# Changing an antibody Fv against UPF0122 protein GX090_05970

The target, from a Bacillota bacterium: MDNRTRLILLYDFYGPLLTDRQRELFELHHQYDLSLGEIAENFQISRQAVHDLLRRTVSQLHHYEEKLQLMVKHFQRQALLQQLEQALAGGNVDAARALAGQLKNS

The starting heavy (HC) and light (LC) chains, each numbered sequentially: VH: QVQLQQPGAELVKPGTSMKLSCKASGYSLSRGGFHWVKQRPGQGLEWIGMIAYLSGPTKYNENFKSKATLTVDKSSSTAYMQFSSLTSEDSAVYYCVRLPSGYYYGSEYFDYWGQGTTLTVSS VL: DIVLTQSPASLAVSLGQRATISCRASESISNLGGREIHWYQQKPGQPPKLLIFRTSNLQSGIPVRFSGSGSRTDFTLTINPVEADDVATYYCHQSFRAPFTFGSGTKLEIK

Modelled complex:
Amino acid sequence: MDNRTRLILLYDFYGPLLTDRQRELFELHHQYDLSLGEIAENFQISRQAVHDLLRRTVSQLHHYEEKLQLMVKHFQRQALLQQLEQALAGGNVDAARALAGQLKNS
Amino acid sequence: QVQLQQPGAELVKPGTSMKLSCKASGYSLSRGGFHWVKQRPGQGLEWIGMIAYLSGPTKYNENFKSKATLTVDKSSSTAYMQFSSLTSEDSAVYYCVRLPSGYYYGSEYFDYWGQGTTLTVSS
Amino acid sequence: DIVLTQSPASLAVSLGQRATISCRASESISNLGGREIHWYQQKPGQPPKLLIFRTSNLQSGIPVRFSGSGSRTDFTLTINPVEADDVATYYCHQSFRAPFTFGSGTKLEIK
Repeated sequence: MDNRTRLILLYDFYGPLLTDRQRELFELHHQYDLSLGEIAENFQISRQAVHDLLRRTVSQLHHYEEKLQLMVKHFQRQALLQQLEQALAGGNVDAARALAGQLKNS
Repeated sequence: QVQLQQPGAELVKPGTSMKLSCKASGYSLSRGGFHWVKQRPGQGLEWIGMIAYLSGPTKYNENFKSKATLTVDKSSSTAYMQFSSLTSEDSAVYYCVRLPSGYYYGSEYFDYWGQGTTLTVSS
Repeated sequence: DIVLTQSPASLAVSLGQRATISCRASESISNLGGREIHWYQQKPGQPPKLLIFRTSNLQSGIPVRFSGSGSRTDFTLTINPVEADDVATYYCHQSFRAPFTFGSGTKLEIK
């Protein structure tokens, strides 16, 4: 998983906890692919200020994941669901039952 | 309720420039931007670009960078798309589109469409 | 650019049957399992109307016979059962990375 994709995933979970300015800058840079210089020109601030704001935003997203682990838990559950679907498709009832138990306790 | 008001039709000659308008109402404009989409007759949809309402940054589809300029008048809540030197290839329906109110996160789907302006470039 | 390839280009389905429309992305749409894929319905002379957002979320006012699924590169719109009002062209759309792109469309007809 590349860094951009990881950042967008963290943003999907924790974006609502950011300020309006942090969300705007994050989306302009990572989703709309504007350079730091383009953002700086439009916001009438220095390129370094844009970089510092984005760096703090990324740091904050990582901090929320460190504490809340919503992204890690989501992918763990998705992996179990995929295994459960495969067990059901193969008619393996015992495996499906065990995987359902793991999901229930996850 | 959000409304995006566009003129229904515009008829212009080749080589002229033209500014299409999109007036937003019934919507808090504290976040998001205006997007524009082109549809030629009987063909699919093509994203032209966006302009962020709060700050005014633009992002263009590379195919439209030399053709279109996006602007916003915040006082009238009106987005504009200006064409440089129109050709018959520019004849199409042009939709303005807004994102739902709220956070940028998870709201980059287009649930508010204008009725479209049919632009005809004819000599 | 992320290319979205829709199939089929046109589809004729009997009333009451299931219609399935595929959208394949040229790159993985890996945001929460491809949550940046959206589906629109367009009837002649009208703007597109949002049906499904973020792969599988049904837009308010859209009947439950519309559903979406998929992940990574493979996404599906399902209409079950098909009704006469469903005659339209359907587009998938990605908002994962600019430039945002649409599929070429699938025209649904009643046979």

All structures and binding outcomes here are computer predictions, not measurements.

## Round 1: HC Y104F, LC R97K

HC Tyr104 rests against target Arg23, and LC Arg97 against the like-charged target Arg4. Might this variant be expected to bind more poorly?

No; binding should be similar, so the starting design remains the template, the best so far. Phe104 only grazes target Asp12, and Lys97 grazes Arg4, suggesting that neither original contact is essential.

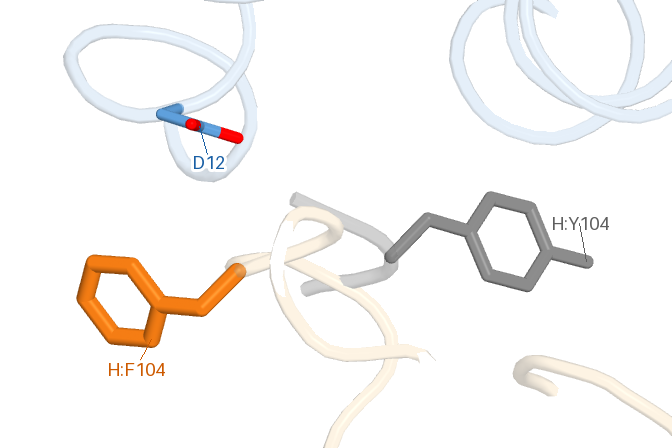
HC Y104F near target Asp12, overlaid with the old side chain gray, the new orange and the target blue. Only one of the repeated predictions is pictured each time, with dashes for its possible hydrogen bonds; the text goes by what most predictions agree on, which may be fewer bonds.

## Round 2: HC Y105G, LC S30G

HC Tyr105 lies against target Tyr11, Asp12 and Pro16, while LC Ser30 brushes target Thr5 and Leu9. Is the variant a stronger predicted binder?

No, it should bind about as well, and the template stays. Neither glycine keeps a steady contact, so the tyrosine ring seems dispensable.

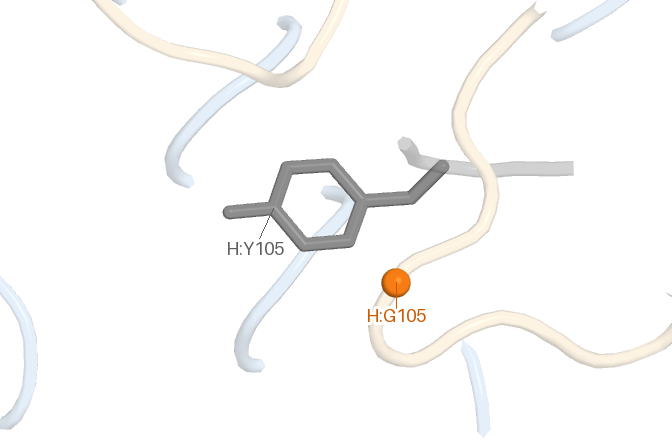
HC Y105G, with the old binder overlaid on the new pose.

## Round 3: HC P57R

HC Pro57, in CDR-H2, sits against target Leu28, Asn42 and Phe43. Is the variant predicted to bind less well than the template?

Yes, less well, and it is dropped. No reliable pose emerges; a long, charged side chain probably suits this largely hydrophobic patch poorly.

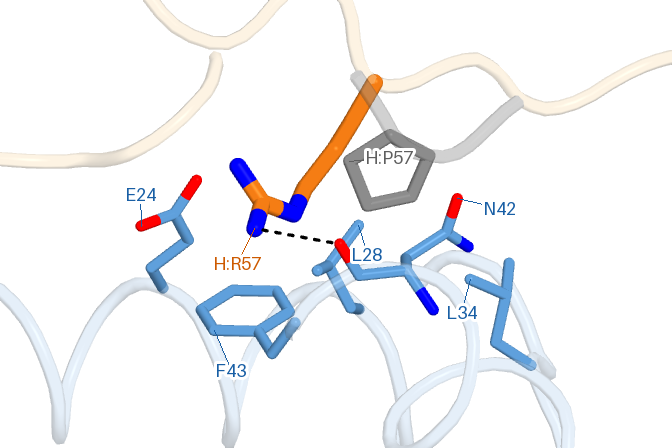
HC P57R beside target Leu28, Asn42 and Phe43.

## Round 4: HC A52T, HC Y104W, LC F100W

HC Ala52 skims target Glu24, HC Tyr104 meets target Arg23, and LC Phe100 contacts target Gln31 and Tyr32. Might poorer binding be expected?

No; it should bind better, and it becomes the template. Thr52 hydrogen-bonds to Glu24, Trp104 lies against target Pro16, and Trp100 against Tyr32. The added bond or either larger ring could be responsible.

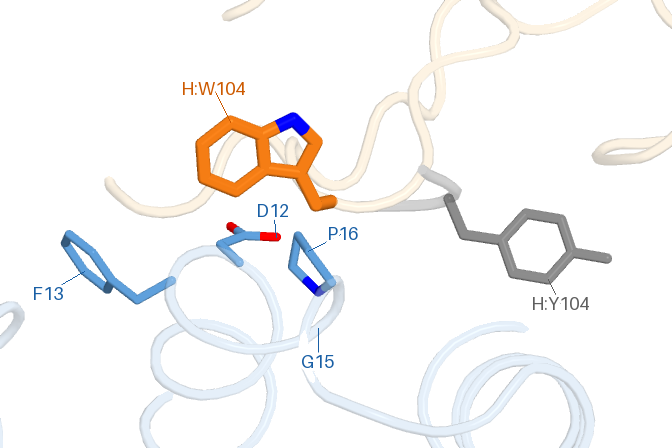
HC Y104W, overlaid on the new pose, near target Asp12, Phe13 and Pro16.

## Round 5: HC T52F, HC L54R

HC Thr52 holds its hydrogen bond to target Glu24, while HC Leu54 has no lasting contact. Is this a stronger binder in the prediction?

Yes, stronger, and both changes carry forward. Phe52 spreads across target Glu24, Glu27, Leu28 and Tyr32, and Arg54 forms salt bridges with target Asp20 and Glu24. Surface burial and complementary charge may both help.

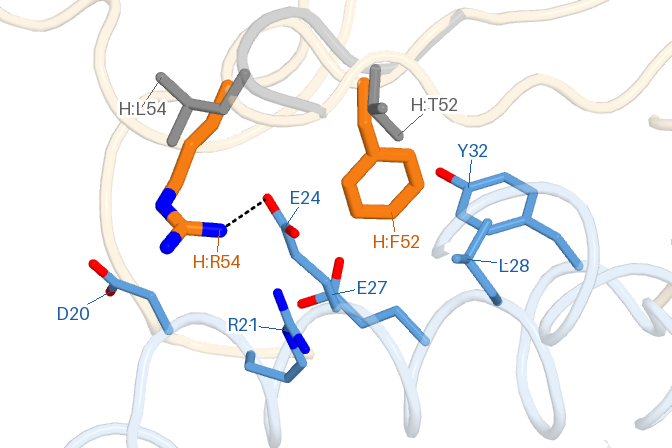
HC T52F and L54R among target Asp20, Glu24, Glu27, Leu28 and Tyr32.

## Round 6: LC R54S, LC F96R

LC Arg54 makes no steady contact, and LC Phe96 hydrogen-bonds through its backbone to target Arg4. Does the modelled variant bind less well?

Yes, far less well, so the template stands. Ser54 also makes no contact. Arg96 hydrogen-bonds to target Thr5 but puts positive charge beside Arg4. Repulsion is a plausible cause, though neither change is tested alone.

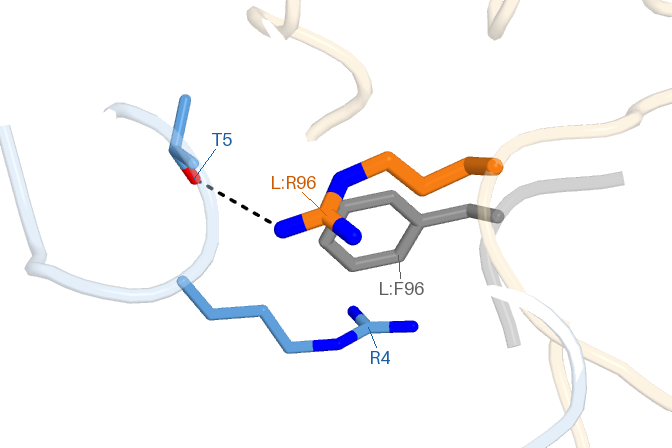
LC F96R beside target Arg4 and Thr5.

## Round 7: HC G33E

HC Gly33, in CDR-H1, has no regular contact with the target. Might a glutamate here be expected to weaken binding?

No; binding should improve, making this the template. Glu33 leans on target Tyr32 and hydrogen-bonds to it, which apparently outweighs having the like-charged target Glu27 nearby.

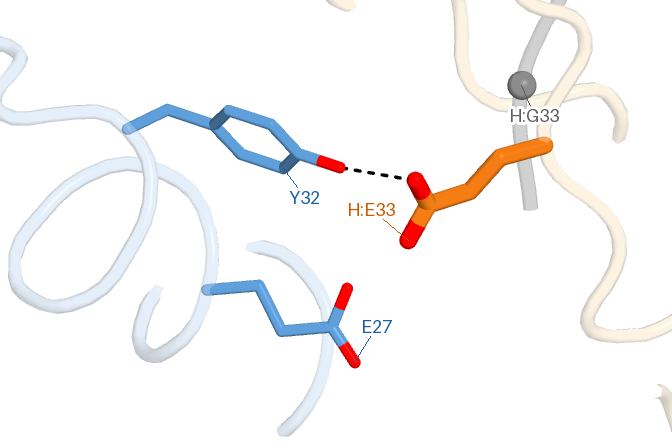
HC G33E with target Glu27 and Tyr32.

## Round 8: HC S30E, HC L99T, LC F96Y

HC Ser30 has no steady contact, HC Leu99 grazes target Tyr32, and LC Phe96 makes its backbone bond to target Arg4. Is stronger binding predicted?

No, about the same, and nothing carries forward. Glu30 and Thr99 do not engage the target, and Tyr96 keeps the backbone bond, probably leaving the interface much as it was.

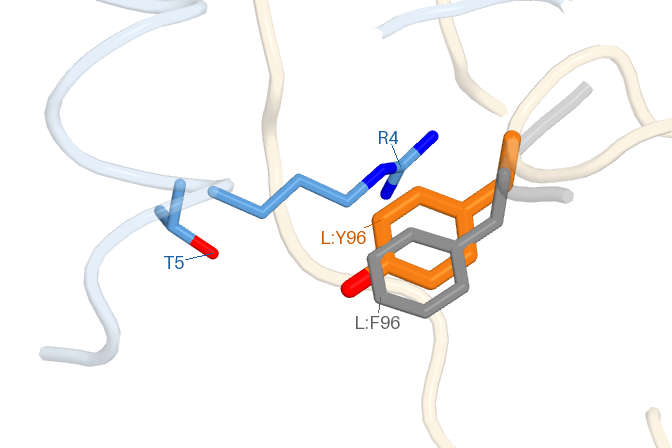
LC F96Y near target Arg4 and Thr5.

## Round 9: HC Y103D

HC Tyr103, in CDR-H3, now only brushes target Pro16. Is the variant computed to bind less well than the template?

Yes, far less well, with no dependable pose, and it is discarded. So light a contact does not explain the loss. The ring may support the loop, or negative charge may be unwelcome here.

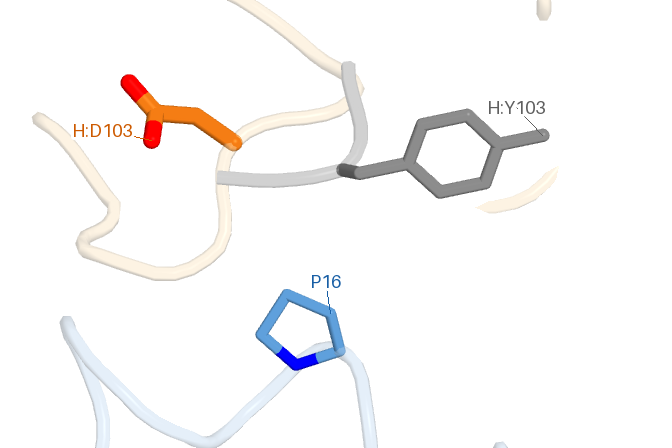
HC Y103D, laid onto the earlier pose, near target Pro16.

## Round 10: HC F52W

HC Phe52 covers target Glu24, Glu27 and Leu28. Might tryptophan be expected to bind more poorly?

Yes, poorer binding is expected, so phenylalanine stays. Trp52 touches the same residues, while LC Ala98 loses contact with target Tyr32. The bulkier ring may nudge the binder out of position.

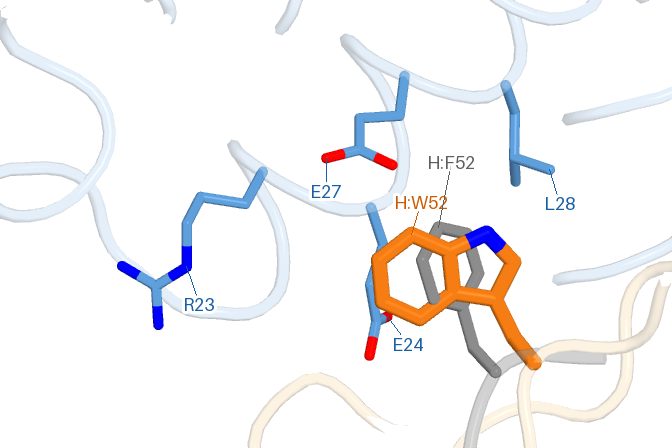
HC F52W against target Glu24, Glu27 and Leu28.

## Round 11: HC P57S, LC R35Y

HC Pro57 contacts target Leu28, Asn42 and Phe43. LC Arg35 touches target Ile8, forms a salt bridge with Asp12 and hydrogen-bonds to Gln31. Is the variant a stronger predicted binder?

No, it should be far weaker, and the template holds. No trustworthy pose is found. Losing the salt bridge could be to blame, as could placing polar serine on a hydrophobic patch.

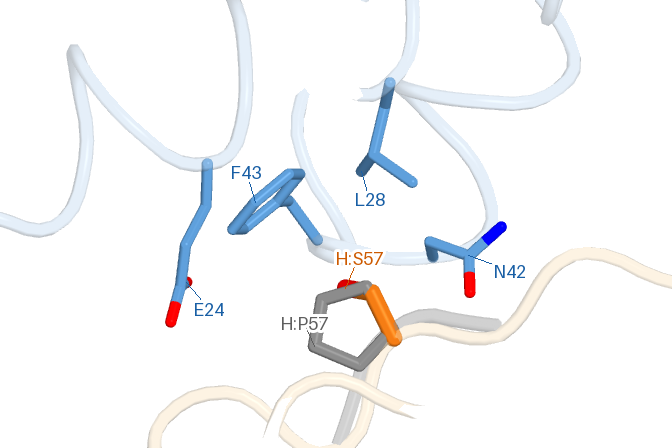
HC P57S, laid onto the earlier pose, near target Leu28, Asn42 and Phe43.

## Round 12: HC E33Q, LC F96L

HC Glu33 bonds to target Tyr32 close to target Glu27, and LC Phe96 has its backbone bond to target Arg4. Does the prediction show it binding less well?

No, just as well, leaving the template unchanged. Gln33 hydrogen-bonds to both Tyr32 and Glu27, and Leu96 retains the backbone bond. Reaching Tyr32 seems to matter more than charge at HC 33, and LC 96 apparently needs no ring.

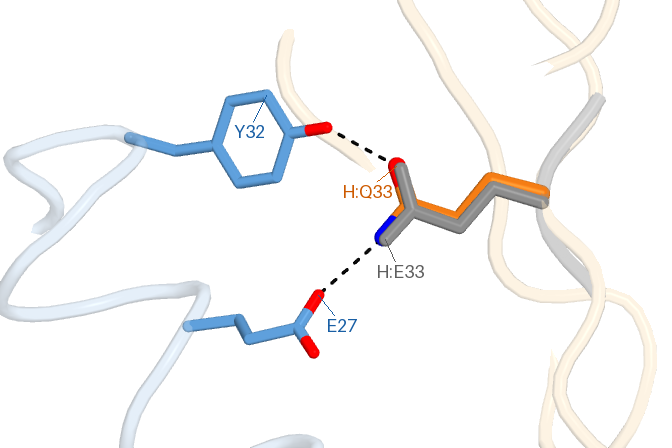
HC E33Q with target Glu27 and Tyr32.

## Round 13: HC T58A, LC R35Q, LC A98M

The HC Thr58 backbone hydrogen-bonds to target Asn42, LC Arg35 engages target Ile8, Asp12 and Gln31, and LC Ala98 sits against target Tyr32. Might poorer binding be expected?

Yes, far poorer, with no credible pose, so all are dropped. Arg35 is again replaced in a failing variant, hinting that its salt bridge matters, but methionine crowding Tyr32 or the loss of Thr58 could also contribute.

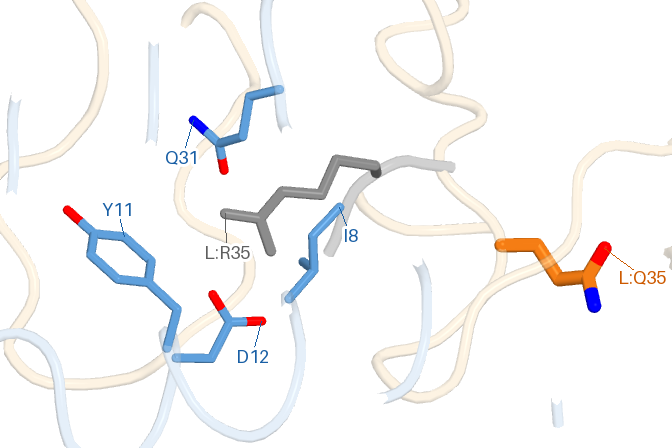
LC R35Q, laid onto the earlier pose, near target Ile8, Asp12 and Gln31.

## Round 14: HC P57A, HC S107G

HC Pro57 still meets target Leu28, Asn42 and Phe43, while HC Ser107 has no stable contact. Is this a stronger binder as modelled?

Yes, stronger, and it becomes the template. Ala57 keeps Asn42 and Phe43, Gly107 makes no contact, and LC Arg97 regains target Arg4. The contacts offer little explanation; either change may let its loop settle more comfortably.

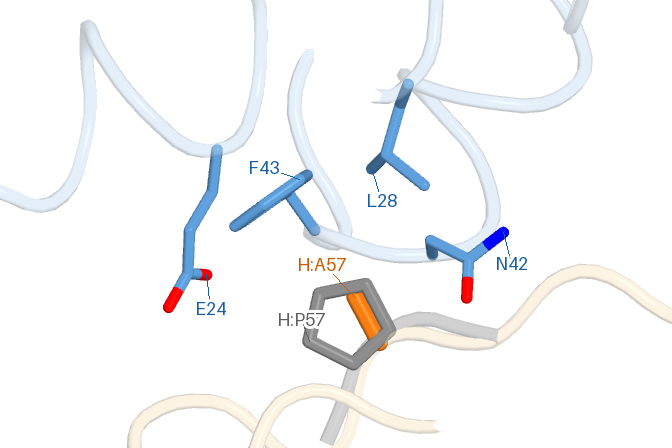
HC P57A near target Leu28, Asn42 and Phe43.

## Round 15: HC A57F, HC L99R

HC Ala57 touches target Asn42 and Phe43, and HC Leu99 skims target Tyr32. Is the variant predicted to bind less well than the template?

No, just as well, and the template stays. Phe57 also reaches target Leu28, while Arg99 forms a salt bridge with target Glu27 and hydrogen-bonds to Gln31 and Tyr32. HC Thr58 loses its bond to Asn42, perhaps offsetting these additions.

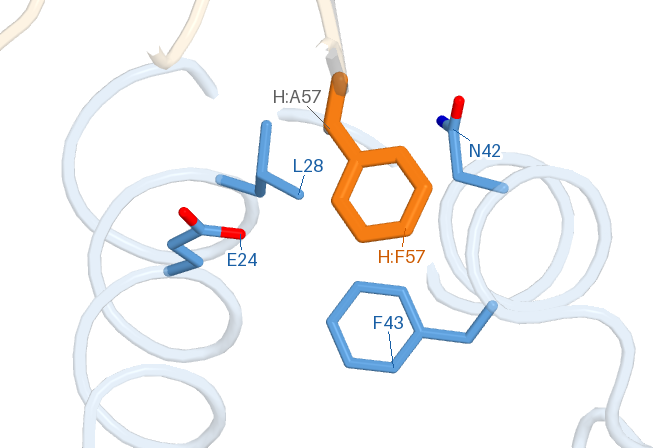
HC A57F beside target Leu28, Asn42 and Phe43.

## The resulting design

The best design comes from round 14 and is predicted to bind far better than the start. It carries HC G33E, A52F, L54R, P57A, Y104W and S107G, plus LC F100W.

Its sequence: VH: QVQLQQPGAELVKPGTSMKLSCKASGYSLSRGEFHWVKQRPGQGLEWIGMIFYRSGATKYNENFKSKATLTVDKSSSTAYMQFSSLTSEDSAVYYCVRLPSGYWYGGEYFDYWGQGTTLTVSS VL: DIVLTQSPASLAVSLGQRATISCRASESISNLGGREIHWYQQKPGQPPKLLIFRTSNLQSGIPVRFSGSGSRTDFTLTINPVEADDVATYYCHQSFRAPWTFGSGTKLEIK

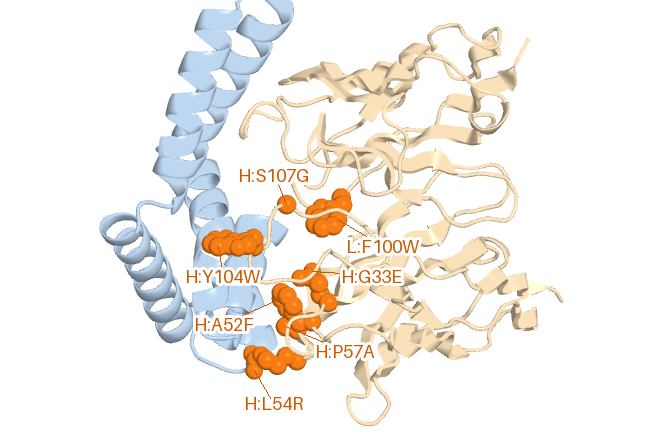
The final complex, target pale blue and binder pale orange, with changed side chains as orange spheres.

## What does this target want from a binder?

The predictions favor enclosing target Tyr32, with hydrogen bonds from HC His35 and Glu33 (glutamine also seems to serve) and nonpolar contact from HC Met50 and LC Ala98 and Trp100. They favor phenylalanine at HC 52 over target Leu28, and a nonpolar residue at HC 57 against target Phe43. Arginines suit the acidic sites: HC 31 and 54 at target Asp20 and Glu24, and LC 35 at target Asp12.

They disfavor tryptophan at HC 52, arginine at HC 57 and aspartate in place of HC Tyr103. Less certainly, since other changes accompany them, they argue against replacing LC Arg35 or putting arginine at LC 96 beside target Arg4.